Designing a minibinder against a NUDIX hydrolase

A tyrosine on a helix near the end of the target's chain marks a site made of hydrophobic side chains and a neighbouring strand. The target is a NUDIX hydrolase from unclassified Halobacteriales, and the binder is a 63-residue minibinder with two helices and two strands. Every structure and every verdict on binding here is computed, and none has been measured.

Target sequence: MNDAPRATQTLRLSTQRLADLEPWAVDGTGQSVLARVRDANRRLALVRNEWSDGWFLPGGGVEPGETLREAAVRETSEETGLAAEIRTPLVVLDQQYCDERGEEWFTGECIVFDACADGEIAAPETLGVHDDEIRDARWFDSLPAEFHERELLAPYLTDG

Starting binder: MSLEDKIFKELLEQFKKGGEIVEYTFTDANGEEITLRVEFPPGSSEKEFRKIIRILLYLIFRL

A model of the two together, with the target as the first chain:
């Protein structure tokens, strides 16, 4: 079941950036999820936050007490309004966060799930900015020209 | 060519030379140096490498 591609990612970061991550990594679960949400017409659901020009997969941190799949459902609902059915993992990353000297401060995990959903994505106003940073959410049948991760994510749009 | 594309190409070159461990150091938009190191299981295919690195680069620029 978990035969998705897997790798270990090590990041060497400044102590300030590591400290900024500690609430998530140490006080929280240290886990994050993303969902490749597609509809029956093979459109891809993408989101855009307030502080970035980029489009990306719905997702976020896993909260204490929830499973990875529950987090993927919740994040998709919060960011797009869609009720996603979470399928198999597509990618698993084991993460190590280290300081400039190479000493590990904490670990994390990120899982990208395949998922499906139907229906319309809510207009940005109804998604709100209530603790959300999401500015926009849309279905795409092709990746937009301004999407700087276009070549990085295109295979996920077209893959079965 | 974007920074993401440069990192991807460099890591792919390292992988093709037989590296199961690939590494790149760059400066982010805030001027902070970030070192990325990725270790793949033995026998990982180029297809698996491409899937992993694409998602990983996507995630890095959300930090």
């Amino acid at each position: 079941m978990n035969d998705a591609p897997r790798a270990t990612q090590t990041l060497r970061l400044s102590t300030q950036r590591l400290a900024d991550l500690e609430p998530w990594a140490v006080d929280g679960t240290g886990q994050s999820v993303l969902a490749r949400v597609r509809d029956a017409n093979r459109r891809l659901a993408l989101v855009r936050n307030e502080w970035s020009d980029g489009w990306f997969l719905p997702g976020g941190g896993v909260e204490p007490g929830e499973t990875l799949r529950e987090a993927a459902v919740r994040e998709t609902s919060e960011e797009t309004g869609l009720a996603a059915e979470i399928r198999t993992p597509l990618v698993v990353l084991d993460q190590q966060y280290c300081d400039e000297r190479g000493e590990e401060w904490f670990t994390g995990e990120c899982i990208v799930f395949d998922a499906c959903a139907d229906g319309e994505i809510a207009a940005p106003e109804t998604l709100g900015v209530h603790d959300d940073e999401i500015r926009d959410a849309r279905w795409f049948d092709s990746l937009p020209a301004e999407f700087h991760e276009r070549e990085l994510l295109a295979p996920y749009l077209t893959d079965g | 060519m974007s920074l993401e594309d440069k990192i991807f190409k460099e890591l792919l070159e390292q992988f093709k030379k037989g590296g199961e461990i690939v590494e790149y150091t760059f400066t982010d938009a805030n001027g902070e140096e970030i070192t990325l190191r990725v270790e793949f299981p033995p026998g990982s295919s180029e297809k698996e490498f491409r899937k992993i690195i694409r998602i990983l680069l996507y995630l890095i620029f959300r930090l």

At the start, the binder's second strand pairs with the target's backbone at T8, T10 and R12, while its second helix lies across target residues including L34, F56, V112 and that tyrosine, Y156. Each step mutates the best design so far, and only a step that improves on it is carried forward.

What does L36I/I52V do to the binder? It brings a large predicted loss. Binder L36 originally rests against target Q9 and L11, and binder I52 against target P5, R6, A7 and L93. The variant cannot be placed reliably on the target, so there are no new contacts to compare.

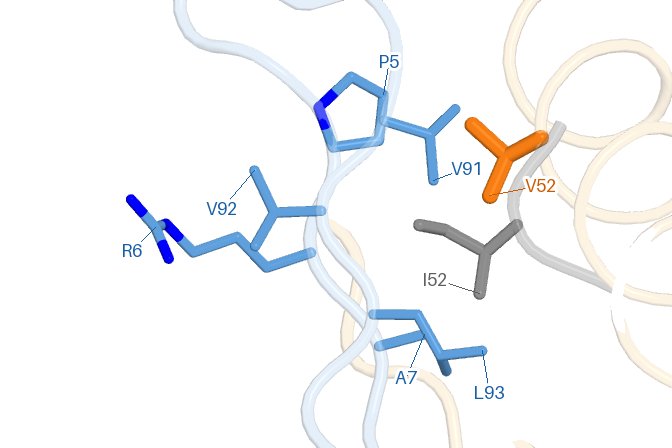
I52V is shown with the old side chain in gray, the new one in orange, and target P5, R6, A7 and L93 among the residues in blue. Each close-up shows one of several predicted models, with close polar atoms joined by dashes; some don't hold up in repeat predictions, and the text doesn't count them.

How does V38I/E39K/P41Y fare? Predicted affinity falls sharply, and no trustworthy pose emerges. Before the change, binder E39 pairs its backbone with target T8, while binder V38 and P41 only graze the target. Any of the three mutations could disturb this end of the strand.

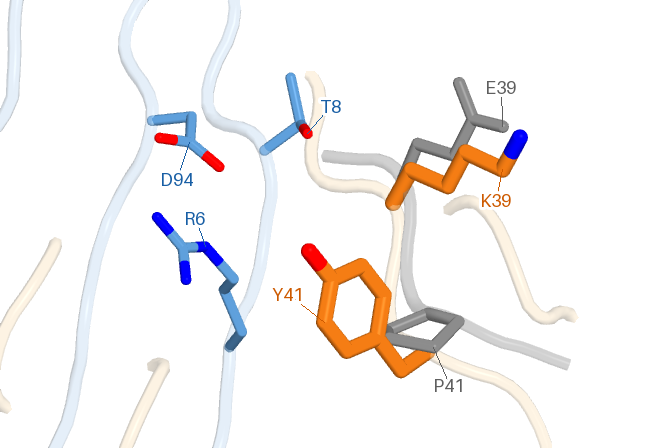
E39K and P41Y appear beside target R6, T8 and D94.

And E32I/E39K/L56Q? It comes out far behind in the prediction, with its placement uncertain. Isoleucine cannot make the side-chain hydrogen bond that binder E32 offers target S14, and glutamine puts a polar group where binder L56 meets target Q9. Either might contribute, as might E39K.

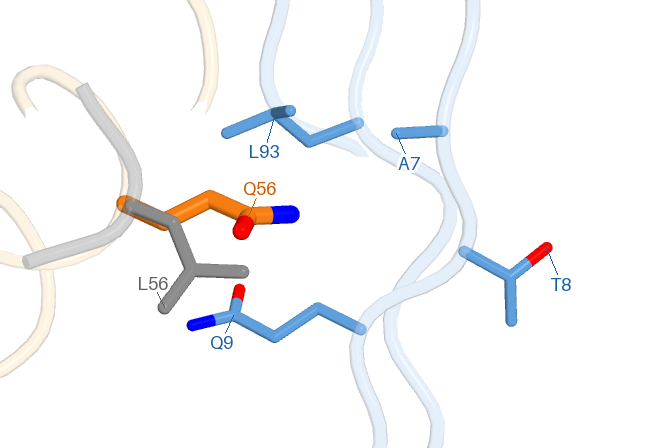
L56Q is drawn with target A7, T8, Q9 and L93.

What happens with L36I alone? The predicted loss is large, and again the binder has no dependable pose. Isoleucine matches leucine in size but branches closer to the backbone, so the fit beside target Q9 and L11 probably depends on shape as well as hydrophobicity.

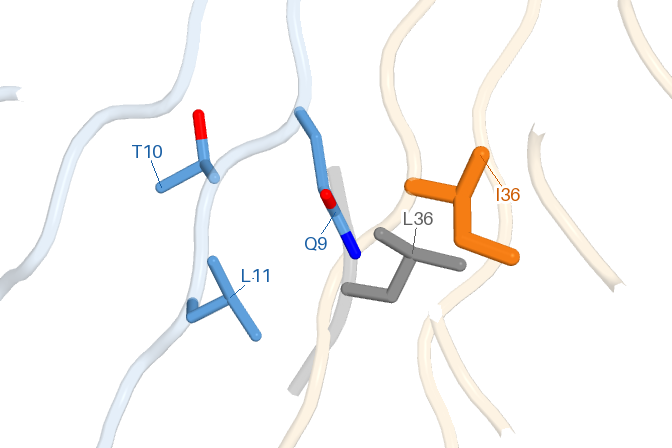
L36I sits beside target Q9, T10 and L11.

Where does E33L/R62A leave us? It comes out behind in the prediction. Binder E33 only brushes target R12, whereas binder R62 lies against target F56, a ring that alanine would struggle to reach. That explanation stays tentative, since the mutations come together and the new pose is unreliable.

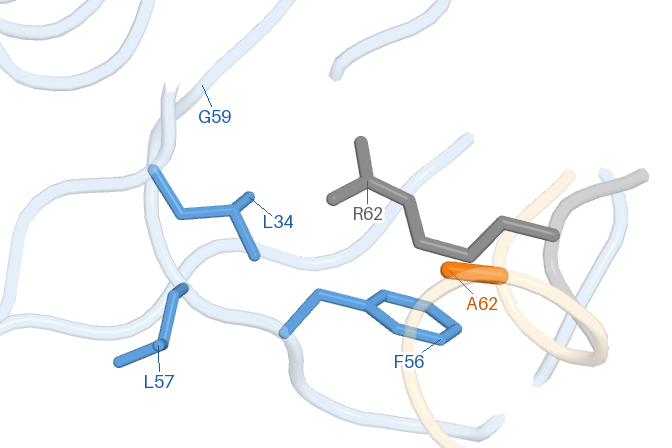
R62A is shown near target L34, F56, L57 and G59.

What about E32D/L56I? Predicted affinity rises, and this becomes the best design so far. Binder D32 trades a hydrogen bond to target S14 for contact with target L13 and a salt bridge to R17, which binder D28 gives up. On the second helix, position 56 moves from target Q9 to A7 and V91, plausibly better company for a hydrophobic side chain. The strand pairing also slips by two residues, so that binder E33 replaces T35 opposite target R12. Neither mutation can take sole credit.

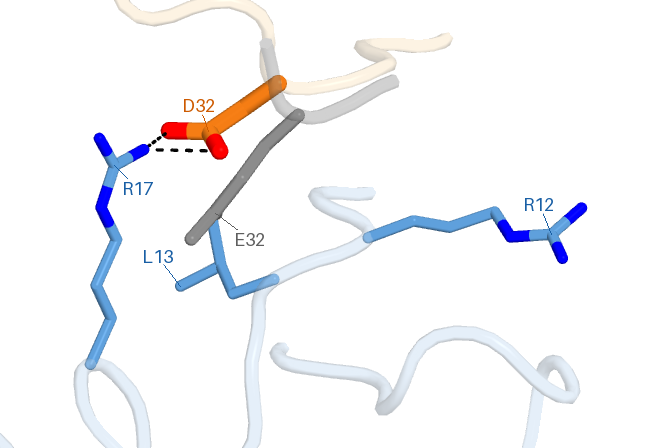
E32D is drawn with target R12, L13 and R17, with the old binder laid onto the new pose.

What follows from E4S/E39K/K51R? The prediction is about level, so the mutations are not kept. On the first helix, binder S4 replaces a like-charge encounter with target E149 by a hydrogen bond, and on the second, binder R51 leans more fully on target Y156. Binder position 39, however, loses its backbone bond to target R6. These effects may cancel.

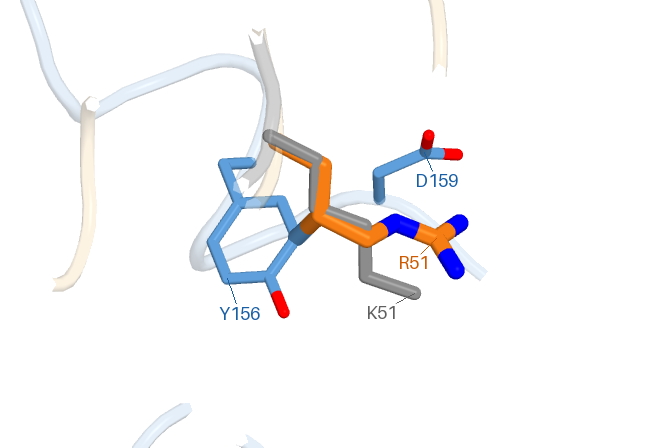
K51R appears with target Y156 and D159.

How does the binder respond to R37T/Y58F? The result is a predicted loss. Binder T37 preserves the backbone bond to target T8, and binder F58 still meets target L57, F147 and L153. But phenylalanine lacks tyrosine's hydroxyl, and the hydrogen bond to the backbone of target L57 disappears. That is a likely cost, though R37T may share the blame.

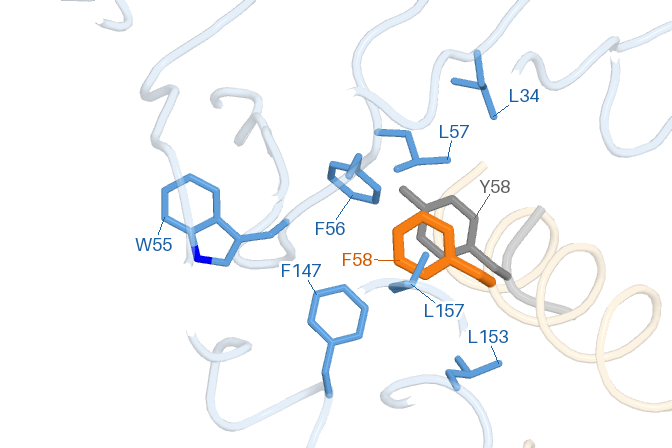
Y58F is shown among target L34, F56, L57, F147 and L153.

What does E33A do? Predicted affinity falls. Binder A33 retains the backbone bond to target R12 but loses glutamate's salt bridge and side-chain contact with it. While the strands are aligned this way, the charge pair appears to help.

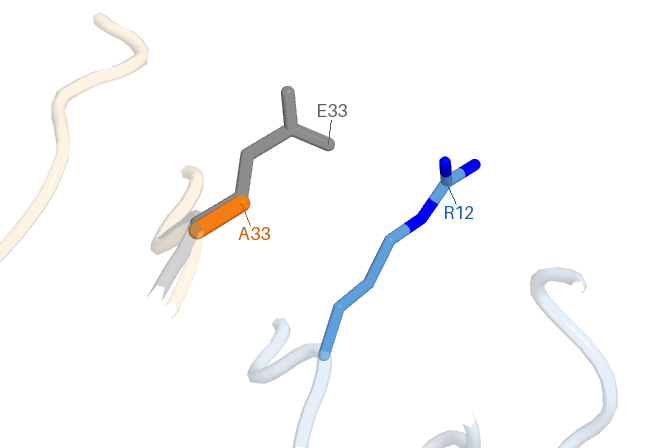
E33A is drawn opposite target R12.

And E4S/D5E/K51R? It yields a predicted gain, and all three mutations are carried forward. Binder S4 touches target E149 without the former like-charge pairing, and binder R51 settles against target Y156, despite nearing the positive charge of target R36. Binder E5, like D5, hardly reaches target L152. This step differs from the level one by having D5E and lacking E39K, and the contacts do not settle which difference matters.

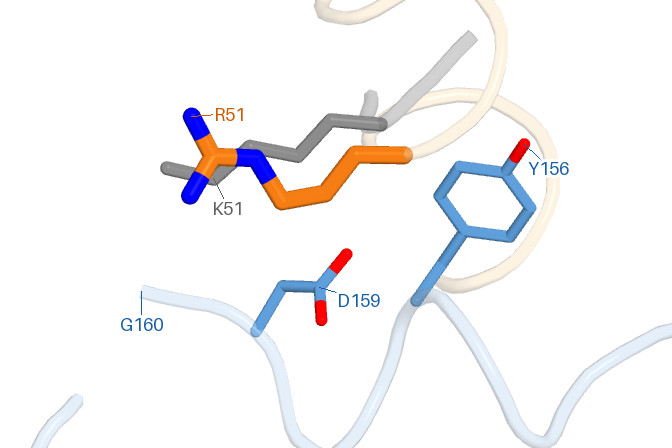
K51R is shown beside target Y156, D159 and G160.

What comes of L36T/E39Y? Predicted affinity drops steeply. Binder T36 now touches target Q9, where leucine only skimmed target A7 and T8, and binder position 39 stays marginal to target R6. Farther off, binder L59 loses target L34. The local contacts explain little, but the leucine may help hold the binder's own strand and helix in position.

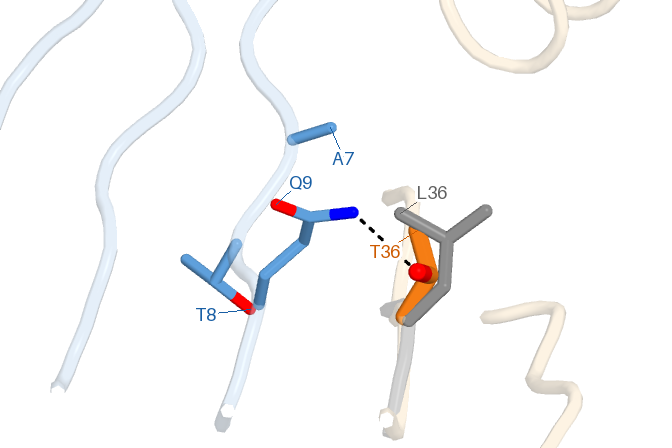
L36T appears with target A7, T8 and Q9.

What if the binder's second helix takes L57Y? It comes out far behind in the prediction. Leucine here just brushes target L152, and tyrosine finds no lasting partner. The pose shifts, giving binder R62 a salt bridge to target E79 but separating binder R51, R54 and I56 from their contacts with target Y156, L152 and A7, respectively. Perhaps the larger ring cannot fit the earlier arrangement.

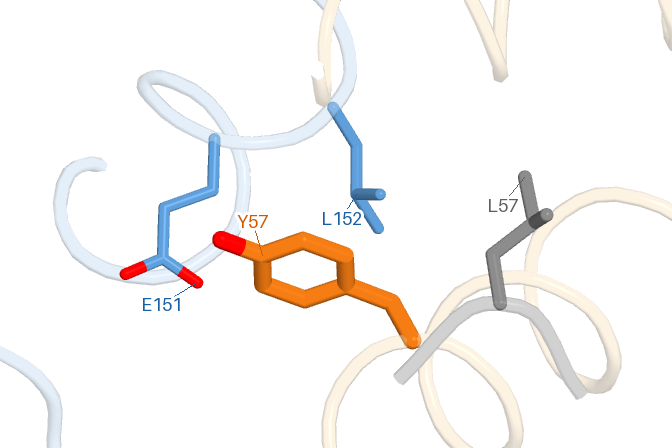
Binder L57Y is drawn near target E151 and L152.

How about E5D/T25S? The pair gives a predicted loss. The shorter binder D5 loses a faint contact with target L152, and position 25, on the binder's first strand, has no regular partner either way. Binder R51 and R54 both leave target Y156, suggesting an indirect effect that cannot be assigned to one mutation.

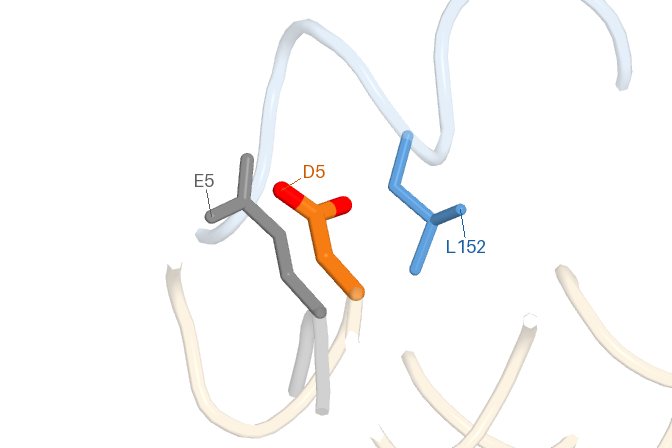
E5D is shown with target L152.

Where does I34V/L36R land? Far behind in the prediction, with no credible pose. Valine trims binder I34, which lies against target Q9 and L11, and arginine puts a long, charged side chain at a position already sensitive to isoleucine. Both could unsettle the strand.

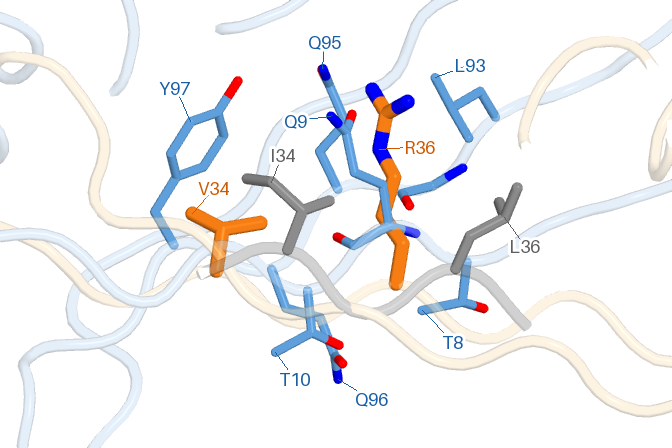
L36R and I34V are laid onto the earlier design's pose, near target T8, Q9, T10 and L93 through Y97.

What is the effect of Y58N/R62K? There is a large predicted loss. Binder Y58 reaches target L34, F56, L57, F147 and L153, and the small, polar asparagine abandons them for target Y156. Binder K62 still meets target F56, so the missing ring is the likelier cause, although it is not tested alone.

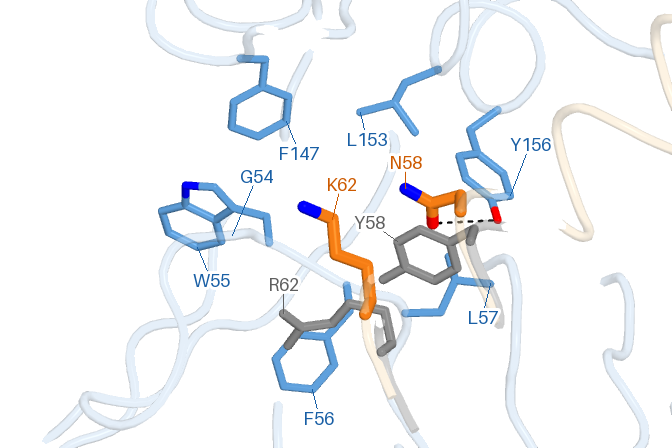
Y58N and R62K appear among target F56, L57, F147, L153 and Y156.

And V38N by itself? Predicted affinity falls a long way. Binder position 38 still touches target A7, but binder R54 loses target L153 and binder I55 loses target V112. Valine favors strands and hydrophobic surroundings, so asparagine may weaken the support beneath the binder's helix.

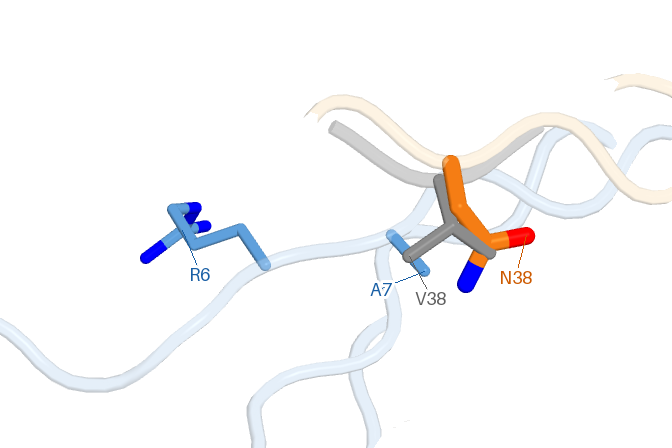
V38N is drawn beside target R6 and A7.

What does T35S change? Predicted affinity holds roughly steady, and threonine stays. Both binder residues make the same backbone bond to target T10, which suggests that threonine's extra methyl group adds little in this pose.

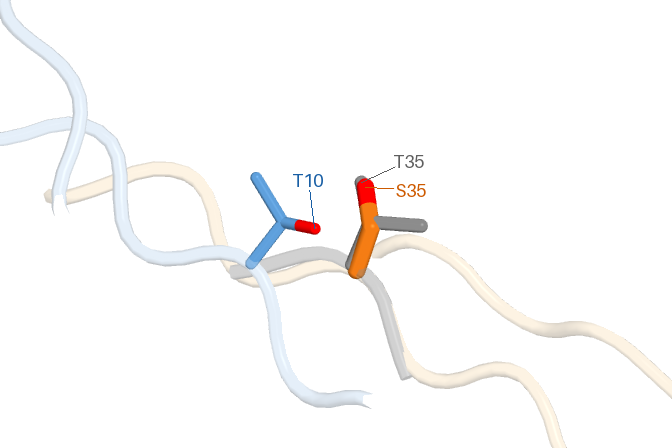
T35S is shown opposite target T10.

What happens with E33P? It comes out ahead in the prediction and becomes the best design so far. Binder P33 gives up the backbone bond and salt bridge to target R12, and the strand returns to its starting alignment. Binder D28 takes back target R17 from binder D32, and binder I34 regains target L13. Unlike alanine, proline has no backbone hydrogen to donate, so it may discourage the slipped pairing and favor one that does not need the glutamate.

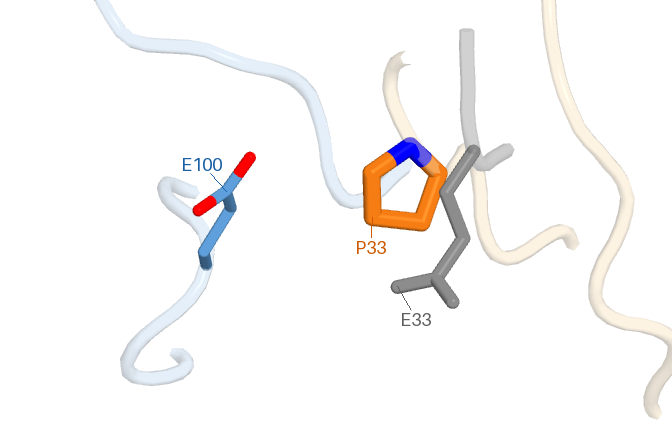
E33P appears near target E100, with the old binder laid onto the new pose.

How does I34T/E48D turn out? The predicted loss is large. Binder T34 leaves target L13 for L11 and a hydrogen bond to the backbone of T10, while the shorter binder D48 loses target P5. The strand slips again, with binder P33 opposite target R12 and binder L36 parted from target L11. A hydrophobic residue at binder position 34 may help fix the alignment, though E48D could also contribute.

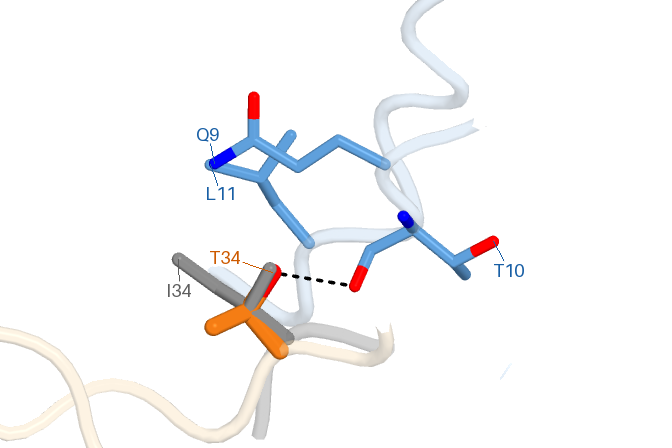
I34T is drawn with target Q9, T10 and L11, with the old binder laid onto the new pose.

The best design overall is the one completed by E33P. It carries E4S/D5E/E32D/E33P/K51R/L56I, has a confidently modelled interface, and comes out far ahead of the start in the prediction.

Final binder: MSLSEKIFKELLEQFKKGGEIVEYTFTDANGDPITLRVEFPPGSSEKEFRRIIRIILYLIFRL

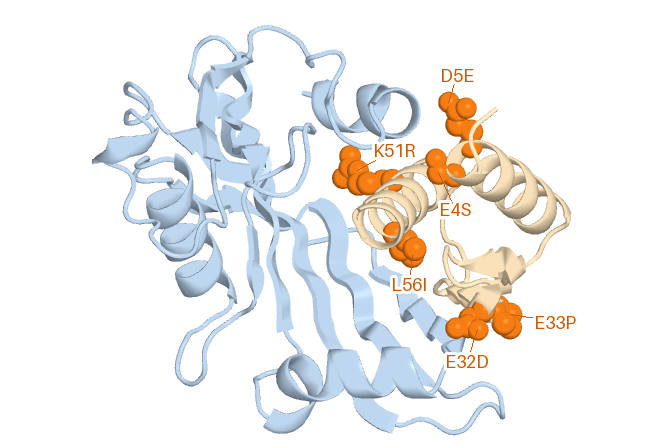
The whole final complex shows the target in pale blue, the binder in pale orange, and the side chains that differ from the start as orange spheres.

So what does this target want? The predictions favor a binder strand whose positions 35, 37 and 39 pair with the backbone of target R12, T10 and T8. They favor proline at binder position 33, leucine at 36, valine at 38 and probably isoleucine at 34, with an acidic side chain in reach of target R17.

On the binder's second helix, the favored design sets hydrophobic I52, I55, I56 and L59 against the surface formed by target A7, L34, V91, L93 and V112. Binder Y58 supplies both a ring and a hydrogen bond, while binder R51 covers target Y156 and pairs with D159, and binder R62 lies against target F56. On the first helix, a neutral serine faces target E149. The evidence for these helix choices comes from modelled contacts and combined mutations, so each is less certain individually.

The predictions argue against replacing binder L36, even with isoleucine, and against asparagine at 38, tyrosine at 57 and, less directly, taking the ring or hydroxyl from Y58. Several of these positions make only light contact with the target, so light contact is no assurance that a residue can be changed freely.